# Antibody Fv variants against Streptomyces HypA

The target is the hydrogenase maturation nickel metallochaperone HypA from Streptomyces.

Target sequence: MHEVGLCEEILRAVERRARGRRVTGVTVRIGSLHAVIEGALAQSFELVARGSVADGAGIELVTVPGDEFTLQSITLTQQAADRGAADQGAADVPRHPG

Starting Fv, with the heavy chain (HC) and light chain (LC) each numbered sequentially: VH: QVQLQESGPGLVKPSETLSLTCTVSGFSSGIDSYHWVRQAPGKGLEWLGVINARGNTNYNTPFTSRLTISVDTSKNQFSLKLSSVTAADTAVYYCARNNIIFEYHWGQGTLVTVSS VL: EIVLTQSPDFQSVTPKEKVTITCRASQSVDDSLHWYQQKPDQSPKLLIKHASTLQSGIPSRFSGSGSGTDFTLTINSLEAEDAATYYCQQSYIGLRTFGQGTKLEIK

A model of the two together, with the target as the first chain:
């Protein structure tokens, strides 16, 4: 399933960014050229995320023109001040979701 | 850390085909995009085109008749061919990779001179 | 084709000053507008993505704003190391174009 493979890549990127912390929300920018059905992607993410730090997380899809596919942000459980640095989106940049 | 390295001839004769290869240290995601960008001496950046790991491409409009970008995932490479070159195609050519968290990794660039 | 026009082309600036560079798109690109820094003999470096999101590792003195057709890169309290050429780039509808560049020099 096309959506399952995409959701696995999303989950890997979420896990890297979360660093073991609980994730309650995920926002992804998706270009319309990917021809993704939002309901199918959201359902697939729910299944793929089971047992992970993102288990039960809501996923928001922001449709944009073009071919972008970007994990825009994650939302952590009430721990906004929990990390030492503004490292969100900062990965050390061998980035690619694993 | 992702690394990219451009390779190919530094000198190409007018009317011939400029051919470059970018070797990527890790060709991992089906989402990532792979780009060619060039910069003529003393000039600004010019985007040439993009390819994904499945081979889907988009080319900058002026280049659609002369440019081919291709990918070989088994060799961790993507390539550029620009046909019918002139002196105006003399530039530093960069390859770059954009990933799911919108980060760019660039090669160091290679100068290609079009001269008789 | 979406044309990006930057202003100014050149600016000579004193350290600690605030610098503003603008980018105007010939048609709306929503927030698909990004800013790059390029120092001599180096590859470009992404500073700001999606109009206003600071790239990881980039100093907080850099910021971006705007949407649609008018965008601004701001450098608060300029440092000597910020002498470079700055480019906007749009990625709307899958094609990319760069602005013509803005060169900043230190007085």
């Amino acid at each position: 399933m096309h959506e399952v493979g995409l959701c696995e890549e999303i989950l890997r990127a979420v896990e890297r960014r979360a660093r073991g912390r609980r994730v309650t929300g995920v926002t992804v920018r998706i270009g319309s050229l990917h021809a993704v059905i939002e309901g199918a992607l959201a359902q697939s993410f729910e299944l793929v995320a089971r047992g992970s730090v993102a288990d039960g997380a809501g996923i928001e899809l922001v449709t944009v023109p073009g071919d972008e596919f970007t994990l825009q942000s994650i939302t952590l459980t009430q721990q906004a001040a929990d990390r030492g640095a503004a490292d969100q989106g900062a990965a050390d940049v061998p980035r690619h979701p694993g | 850390q992702v690394q990219l390295q451009e390779s190919g001839p530094g000198l190409v004769k007018p009317s011939e085909t400029l051919s470059l290869t970018c070797t990527v240290s890790g060709f991992s995601s089906g989402i990532d995009s792979y780009h060619w960008v060039r910069q003529a001496p003393g000039k600004g950046l010019e985007w040439l085109g993009v390819i994904n790991a499945r081979g889907n491409t988009n080319y900058n409009t002026p280049f659609t008749s002369r440019l081919t970008i291709s990918v070989d995932t088994s060799k961790n490479q993507f390539s550029l061919k620009l046909s019918s070159v002139t002196a105006a195609d003399t530039a530093v050519y960069y390859c770059a990779r954009n990933n799911i968290i919108f980060e760019y990794h660039w090669g160091q660039g290679t100068l290609v001179t079009v001269s008789s | 084709e979406i044309v990006l026009t930057q202003s100014p082309d050149f600016q000579s600036v004193t350290p600690k000053e605030k610098v503003t560079i603008t980018c105007r798109a010939s048609q709306s690109v929503d927030d698909s507008l990004h800013w790059y820094q390029q120092k001599p003999d180096q590859s470009p470096k992404l500073l700001i993505k999606h109009a206003s999101t600071l790239q990881s590792g980039i100093p907080s003195r850099f910021s971006g704003s705007g949407s649609g057709t008018d965008f601004t890169l701001t450098i608060n309290s300029l440092e000597a190391e910020d002498a470079a050429t700055y480019y906007c780039q749009q990625s709307y509808i899958g094609l990319r174009t760069f602005g013509q560049g803005t060169k900043l020099e230190i007085k």

All structures and binding outcomes here are computed, and none has been checked by experiment.

## The light chain loops L3 and L2

The first candidate carries LC G94Y in CDR-L3, and its predicted affinity falls far below that of the starting design. The glycine lies lightly against target loop residues G66 and D67, whereas the tyrosine variant cannot be placed on the target with confidence. A large ring may not fit so close to this loop. The starting design remains the template, the best design so far and the one on which the next mutation is made.

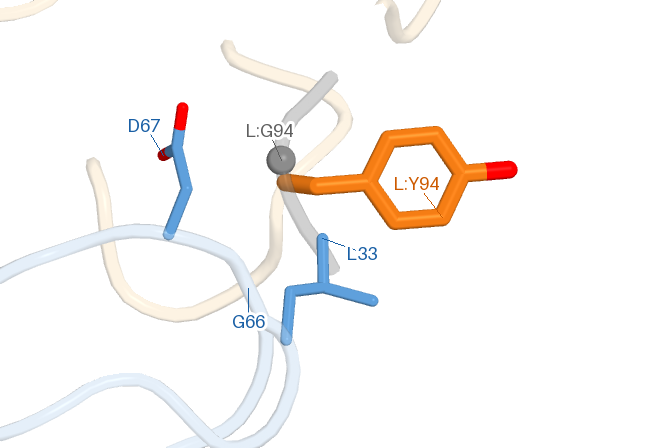
LC G94Y beside target L33, G66 and D67, with the old residue in gray, the new side chain in orange and target residues in blue. In every panel, a dashed line is a polar contact in that particular model; the text counts only contacts that most of the models share.

Next door, LC I93N is predicted to impair binding. The isoleucine grazes target P65 and G66, while the asparagine makes no lasting contact and the Fv adopts a different pose. Even a light nonpolar contact may help to seat CDR-L3, a role that a polar amide would fill poorly.

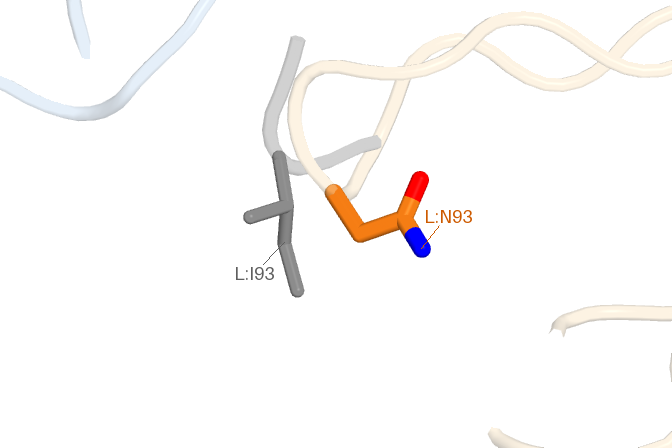
LC I93N, with the old binder laid onto the new pose and no target residue near enough to draw.

With LC Q55E, in CDR-L2, predicted affinity rises. The mutation swaps a neutral amide for a negatively charged group of similar size. Neither residue is in steady contact with the target, so the contacts do not explain the gain. This candidate becomes the template, and LC E55 is carried forward.

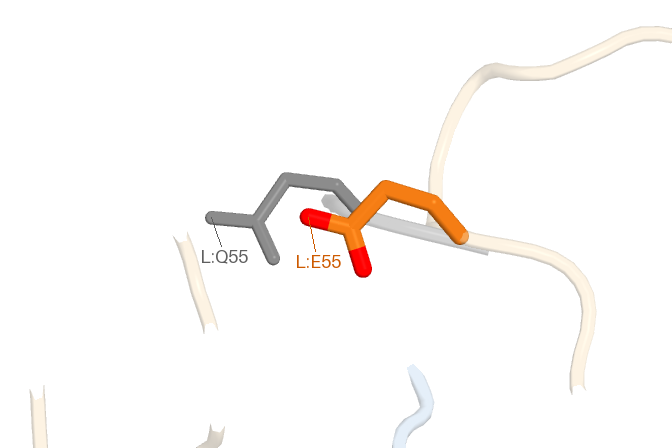
LC Q55E, with no target residue close enough to be shown.

## The heavy chain at the target's N-terminus and helix

HC I31S, in CDR-H1, sharply decreases predicted affinity. The isoleucine nestles among target L6 and E9 on the helix and F69 on a strand, linking the two elements. The serine variant has no reliable pose. Serine is small and polar, and it probably leaves this largely hydrophobic patch uncovered.

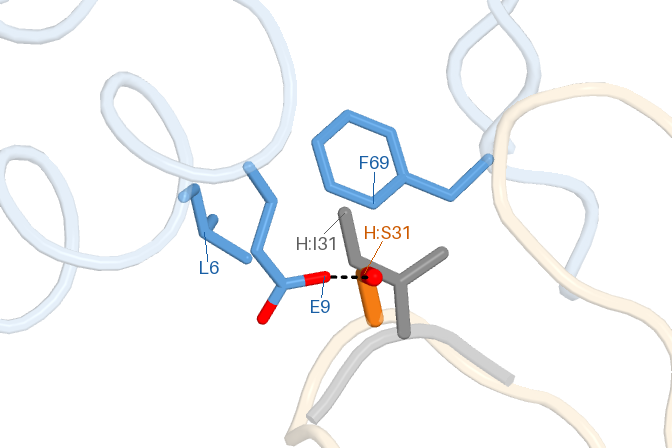
HC I31S with target L6, E9 and F69.

A larger residue at the same position, HC I31H, is also expected to give a much weaker binder. Where isoleucine fits against target L6, E9 and F69, histidine leaves the placement of the Fv uncertain. Taken with serine, this suggests that bulk alone is insufficient and that the patch prefers an aliphatic side chain to a flat, polar ring. The template keeps HC I31.

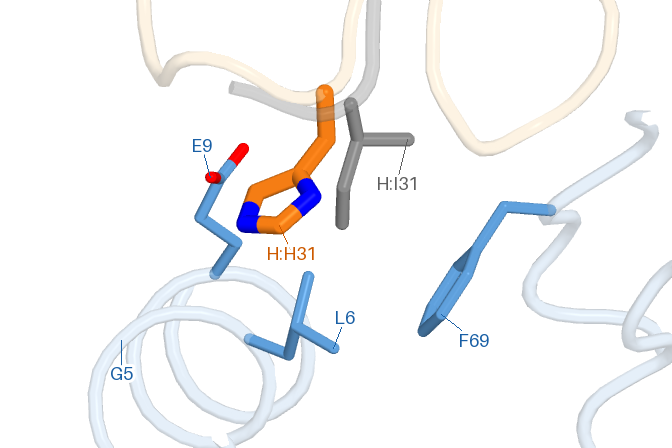
HC I31H, with the variant laid onto the earlier design's pose beside target G5, L6, E9 and F69.

In CDR-H3, HC I101Y is predicted to improve binding. In the template, the isoleucine only brushes target R17, T70 and L71. Tyrosine lies against target A13, R16, R17 and L71 and forms a hydrogen bond to the backbone of A13. The gain plausibly comes from its longer reach: an aromatic ring can cover the nonpolar stems of arginines while its hydroxyl finds a polar partner. HC Y101 joins LC E55 in the template.

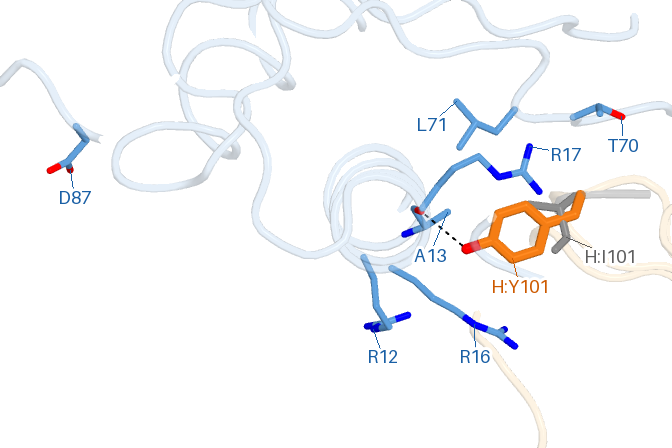
HC I101Y among target residues including A13, R16, R17, T70 and L71.

Predicted affinity falls steeply with HC R54K in CDR-H2. The arginine makes only glancing contact with target M1 and H2, and the lysine holds no steady contact at all. The pose shifts, separating HC I31 from target L6 and HC I100 from target I10. Since lysine keeps the positive charge, the length or the broad guanidinium group of arginine may be what helps to orient the Fv.

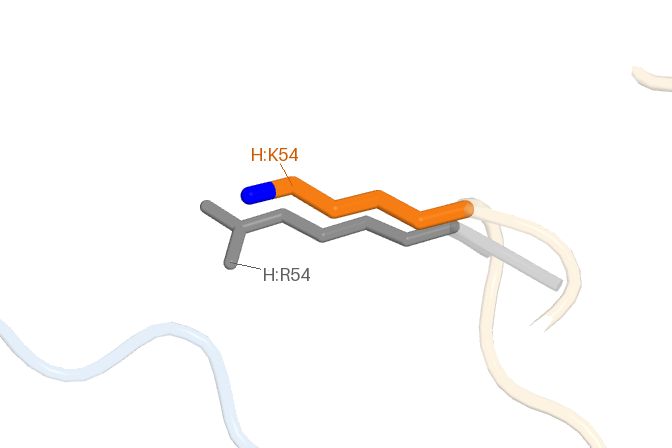
HC R54K, with the old binder superimposed on the new pose and no target residue within drawing distance.

## CDR-L3 and CDR-H3 at the target loop around D67

LC G94T lowers predicted affinity. Threonine rests against target D67, whereas glycine only skims G66 and D67, so the added contact brings no benefit. With tyrosine also disfavored, this position may need either the small size of glycine or the backbone angles that glycine adopts most easily.

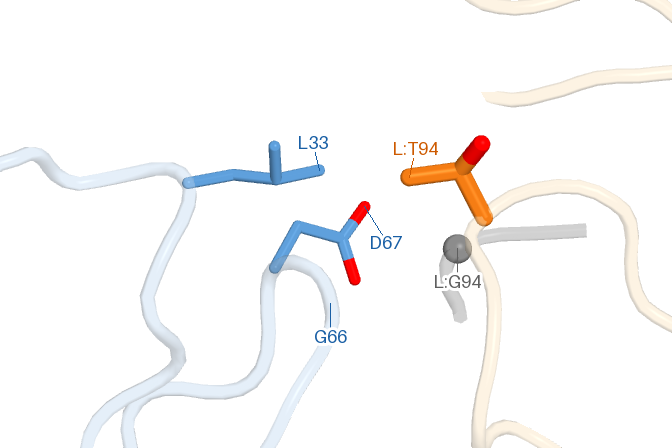
LC G94T next to target L33, G66 and D67.

The candidate with LC R96Y, also in CDR-L3, is expected to be a weaker binder than the template. Arginine forms a salt bridge with target D67. Tyrosine still lies against that aspartate and hydrogen-bonds to it, but the pose moves. A neutral hydroxyl appears to be an incomplete substitute for a positive charge opposite the carboxylate.

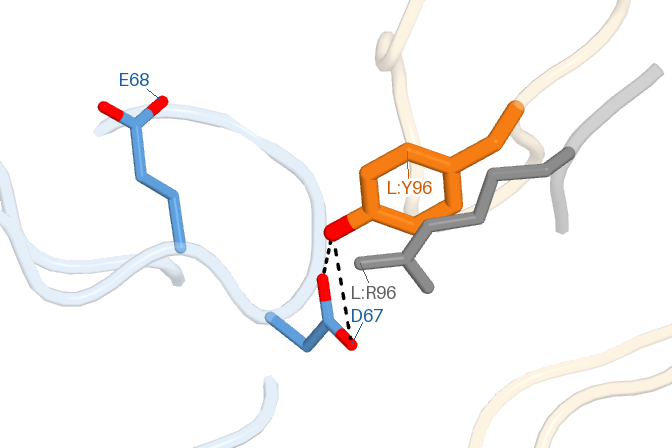
LC R96Y with target D67 and E68.

HC F102P, in CDR-H3, is predicted to impair binding severely. The phenylalanine ring sits against target E68, and with proline the modelled complex is too uncertain to assign contacts. Proline removes the aromatic surface, restricts the backbone and lacks an amide hydrogen. It may therefore also distort the neighboring stretch, where HC I100 makes a backbone-to-backbone hydrogen bond with target L71.

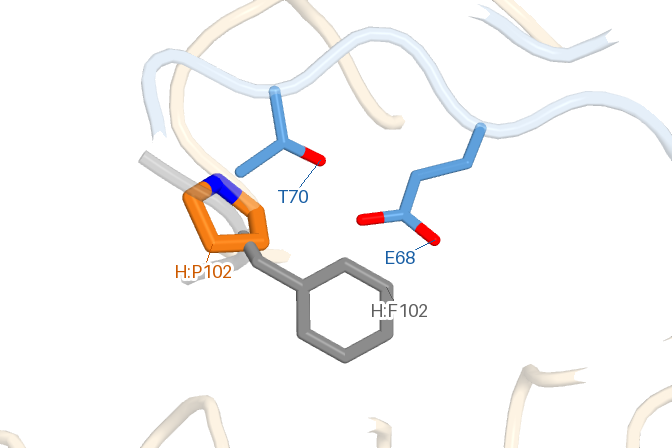
HC F102P beside target E68 and T70.

LC R96L brings a large decrease in predicted affinity. The salt bridge disappears, and leucine scarcely reaches target D67. In the shifted pose, HC S33 and HC H35 hydrogen-bond to D67, with the serine also packing against it. Meanwhile HC I31 loses target L6, HC I100 loses target F69, and HC Y101 loses its hydrogen bond to the target A13 backbone.

The new bonds evidently do not make up for these losses. The order at LC 96 is arginine, then tyrosine, then leucine, which fits an aspartate preferring a charged partner to a polar one, and a polar partner to a nonpolar one. LC R96 stays.

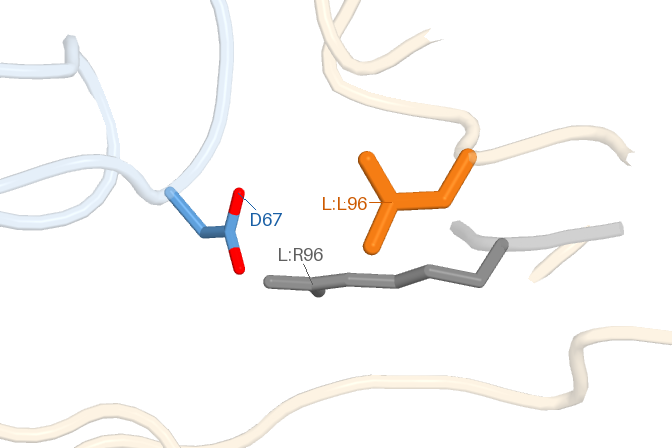
LC R96L and target D67.

## The heavy chain loops along the helix

Predicted affinity decreases with HC S29M in CDR-H1. Serine sits against target E9 and hydrogen-bonds to it, while methionine finds no stable contact. The pose shifts, and HC I31 comes away from target L6. Methionine's side chain cannot donate a hydrogen bond to glutamate, so the mutation probably removes a small anchor that keeps CDR-H1 on the helix.

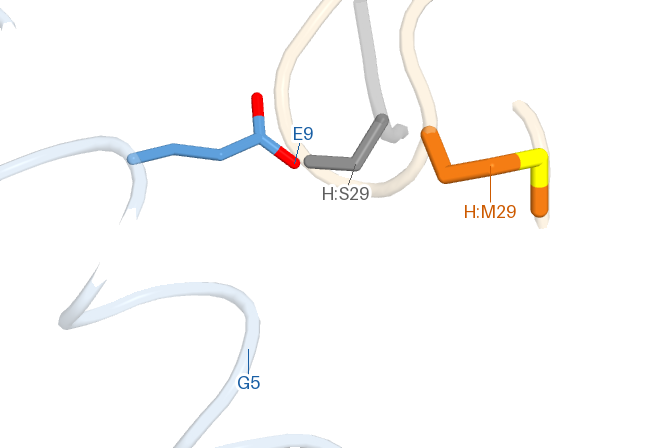
HC S29M near target G5 and E9.

HC R54V is expected to make a far weaker binder. The short valine loses the faint contact that arginine has with target M1 and H2, and the Fv moves so that HC V50 meets target D67. Both a charged and a nonpolar replacement thus fare badly. This points to something specific to arginine, although its sparse contacts do not account for the size of the effect.

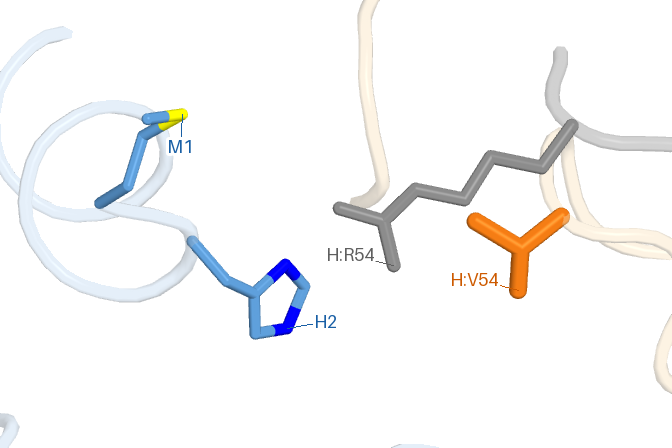
HC R54V with target M1 and H2.

HC S28K, in CDR-H1, leaves predicted affinity essentially unchanged. Neither serine nor lysine engages the target consistently, and the long, charged side chain can presumably remain in solvent. The template retains the serine.

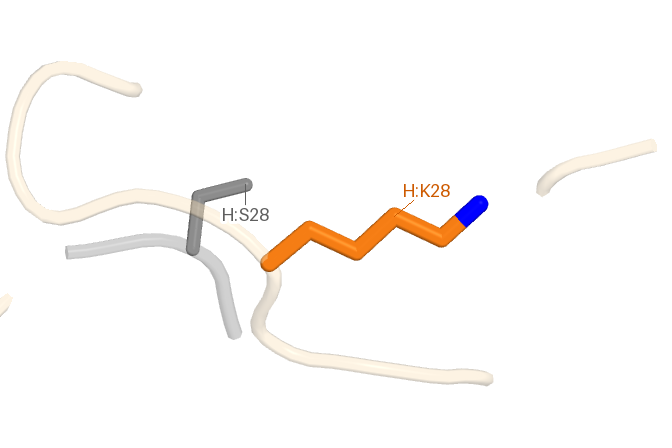
HC S28K, with the old binder laid onto the new pose and no target residue close enough to appear.

With HC Y101K, predicted affinity falls a long way. Tyrosine covers target A13, R16, R17 and L71 and bonds to the helix backbone, but the lysine variant has no trustworthy pose. Lysine lacks the ring and would bring a positive charge close to the target's arginines. Lost packing and repulsion are both plausible causes, and HC Y101 is retained.

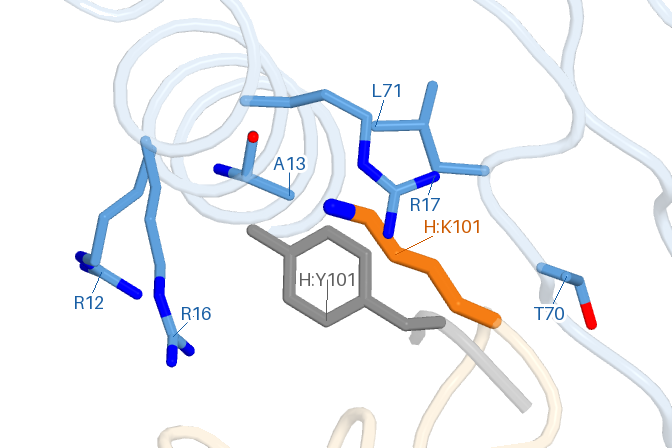
HC Y101K, with the variant laid onto the earlier design's pose among target R12, A13, R16, R17, T70 and L71.

HC S28D is predicted to impair binding greatly. Serine has no steady partner on the target, while aspartate just reaches target H2 in a different pose of the Fv. Because lysine is tolerated here, the negative charge is a likelier cause than size, perhaps through repulsion from target E9, which the adjacent HC S29 contacts. A position without contacts of its own can still restrict the choice of residue.

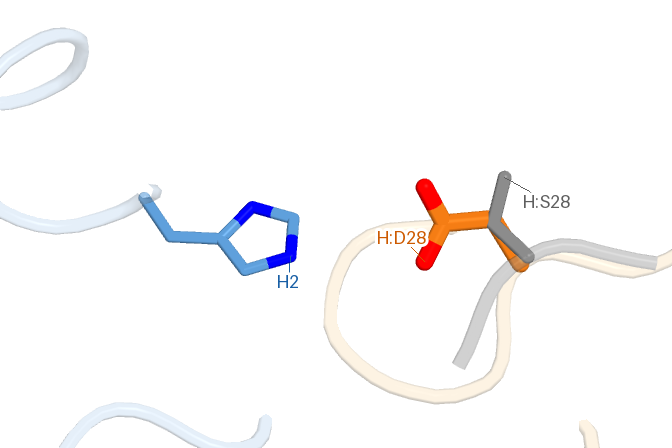
HC S28D near target H2, with the old binder overlaid on the new pose.

## CDR-L3 around target P65

LC I93S decreases predicted affinity by a wide margin. In the current template, isoleucine lightly touches target L33, P65 and G66. Serine keeps marginal contact with P65 and G66 but not L33, the pose shifts, and HC I31 loses its packing against target L6. As with asparagine, a polar residue here alters how the Fv sits, which suggests that the hydrophobic side chain helps to position it.

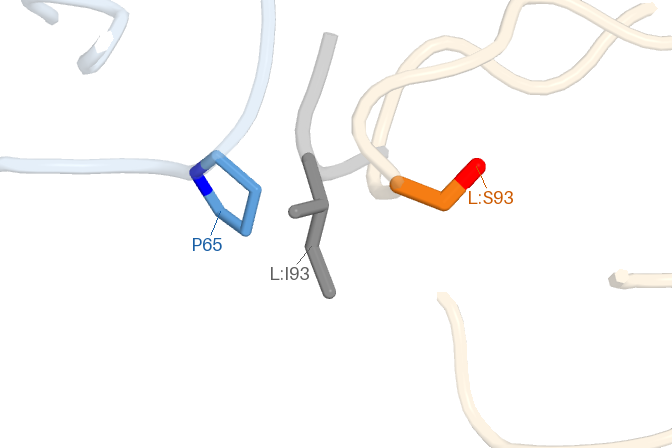
LC I93S beside target P65, with the old binder laid onto the new pose.

The LC Y92F candidate is expected to bind about as well as the template. Both rings rest on target P65, a common pairing between aromatic residues and proline. The hydroxyl seems to contribute little, and the template keeps the tyrosine.

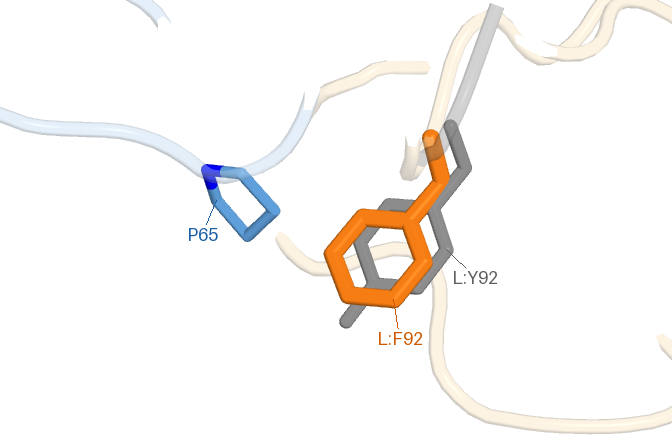
LC Y92F with target P65.

## The whole interface

The best design overall is LC Q55E + HC I101Y. Each mutation raises predicted affinity at its own step, and the resulting Fv has a confidently modelled interface and is expected to be a much stronger binder than the starting design.

Its sequence: VH: QVQLQESGPGLVKPSETLSLTCTVSGFSSGIDSYHWVRQAPGKGLEWLGVINARGNTNYNTPFTSRLTISVDTSKNQFSLKLSSVTAADTAVYYCARNNIYFEYHWGQGTLVTVSS VL: EIVLTQSPDFQSVTPKEKVTITCRASQSVDDSLHWYQQKPDQSPKLLIKHASTLESGIPSRFSGSGSGTDFTLTINSLEAEDAATYYCQQSYIGLRTFGQGTKLEIK

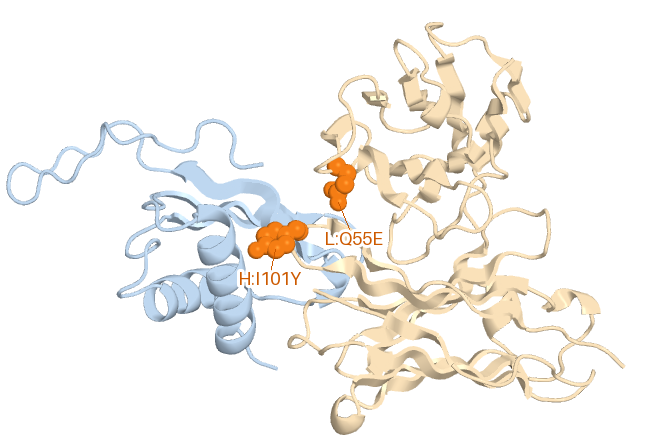
The whole complex, with the target in pale blue, the binder in pale orange and the side chains of LC Q55E + HC I101Y as orange spheres.

## What the predictions favor against HypA

The predictions favor a heavy chain that spans the target's helix and its F69 to L71 strand with hydrophobic side chains. HC I31 covers target L6, E9 and F69. HC I100, which is not varied here, contacts target I10, A13, F69 and T70 and pairs with the backbone of L71. At HC 101, tyrosine is preferred, apparently because it both packs beside target R16 and R17 and hydrogen-bonds to the A13 backbone. Aromatic rings also suit HC 102, against target E68, and LC 92, where tyrosine and phenylalanine serve about equally against target P65.

The target's charged residues call for matching partners: a small hydrogen-bond donor at HC 29 for target E9, and arginine at LC 96 for target D67. The modelled interface also has a salt bridge from LC D31 to target R29, and LC H50 lies against target R29 and E68 while hydrogen-bonding to the latter, though no mutation tests either position. At the margins, the predictions favor arginine at HC 54, isoleucine at LC 93, glycine at LC 94 and glutamate at LC 55, despite little or no direct contact.

The predictions disfavor polar replacements for HC I31 or LC I93, added bulk at LC 94, uncharged residues at LC 96 and even a conservative swap of HC R54. They also argue against aspartate at HC 28, methionine at HC 29, lysine at HC 101 and proline at HC 102.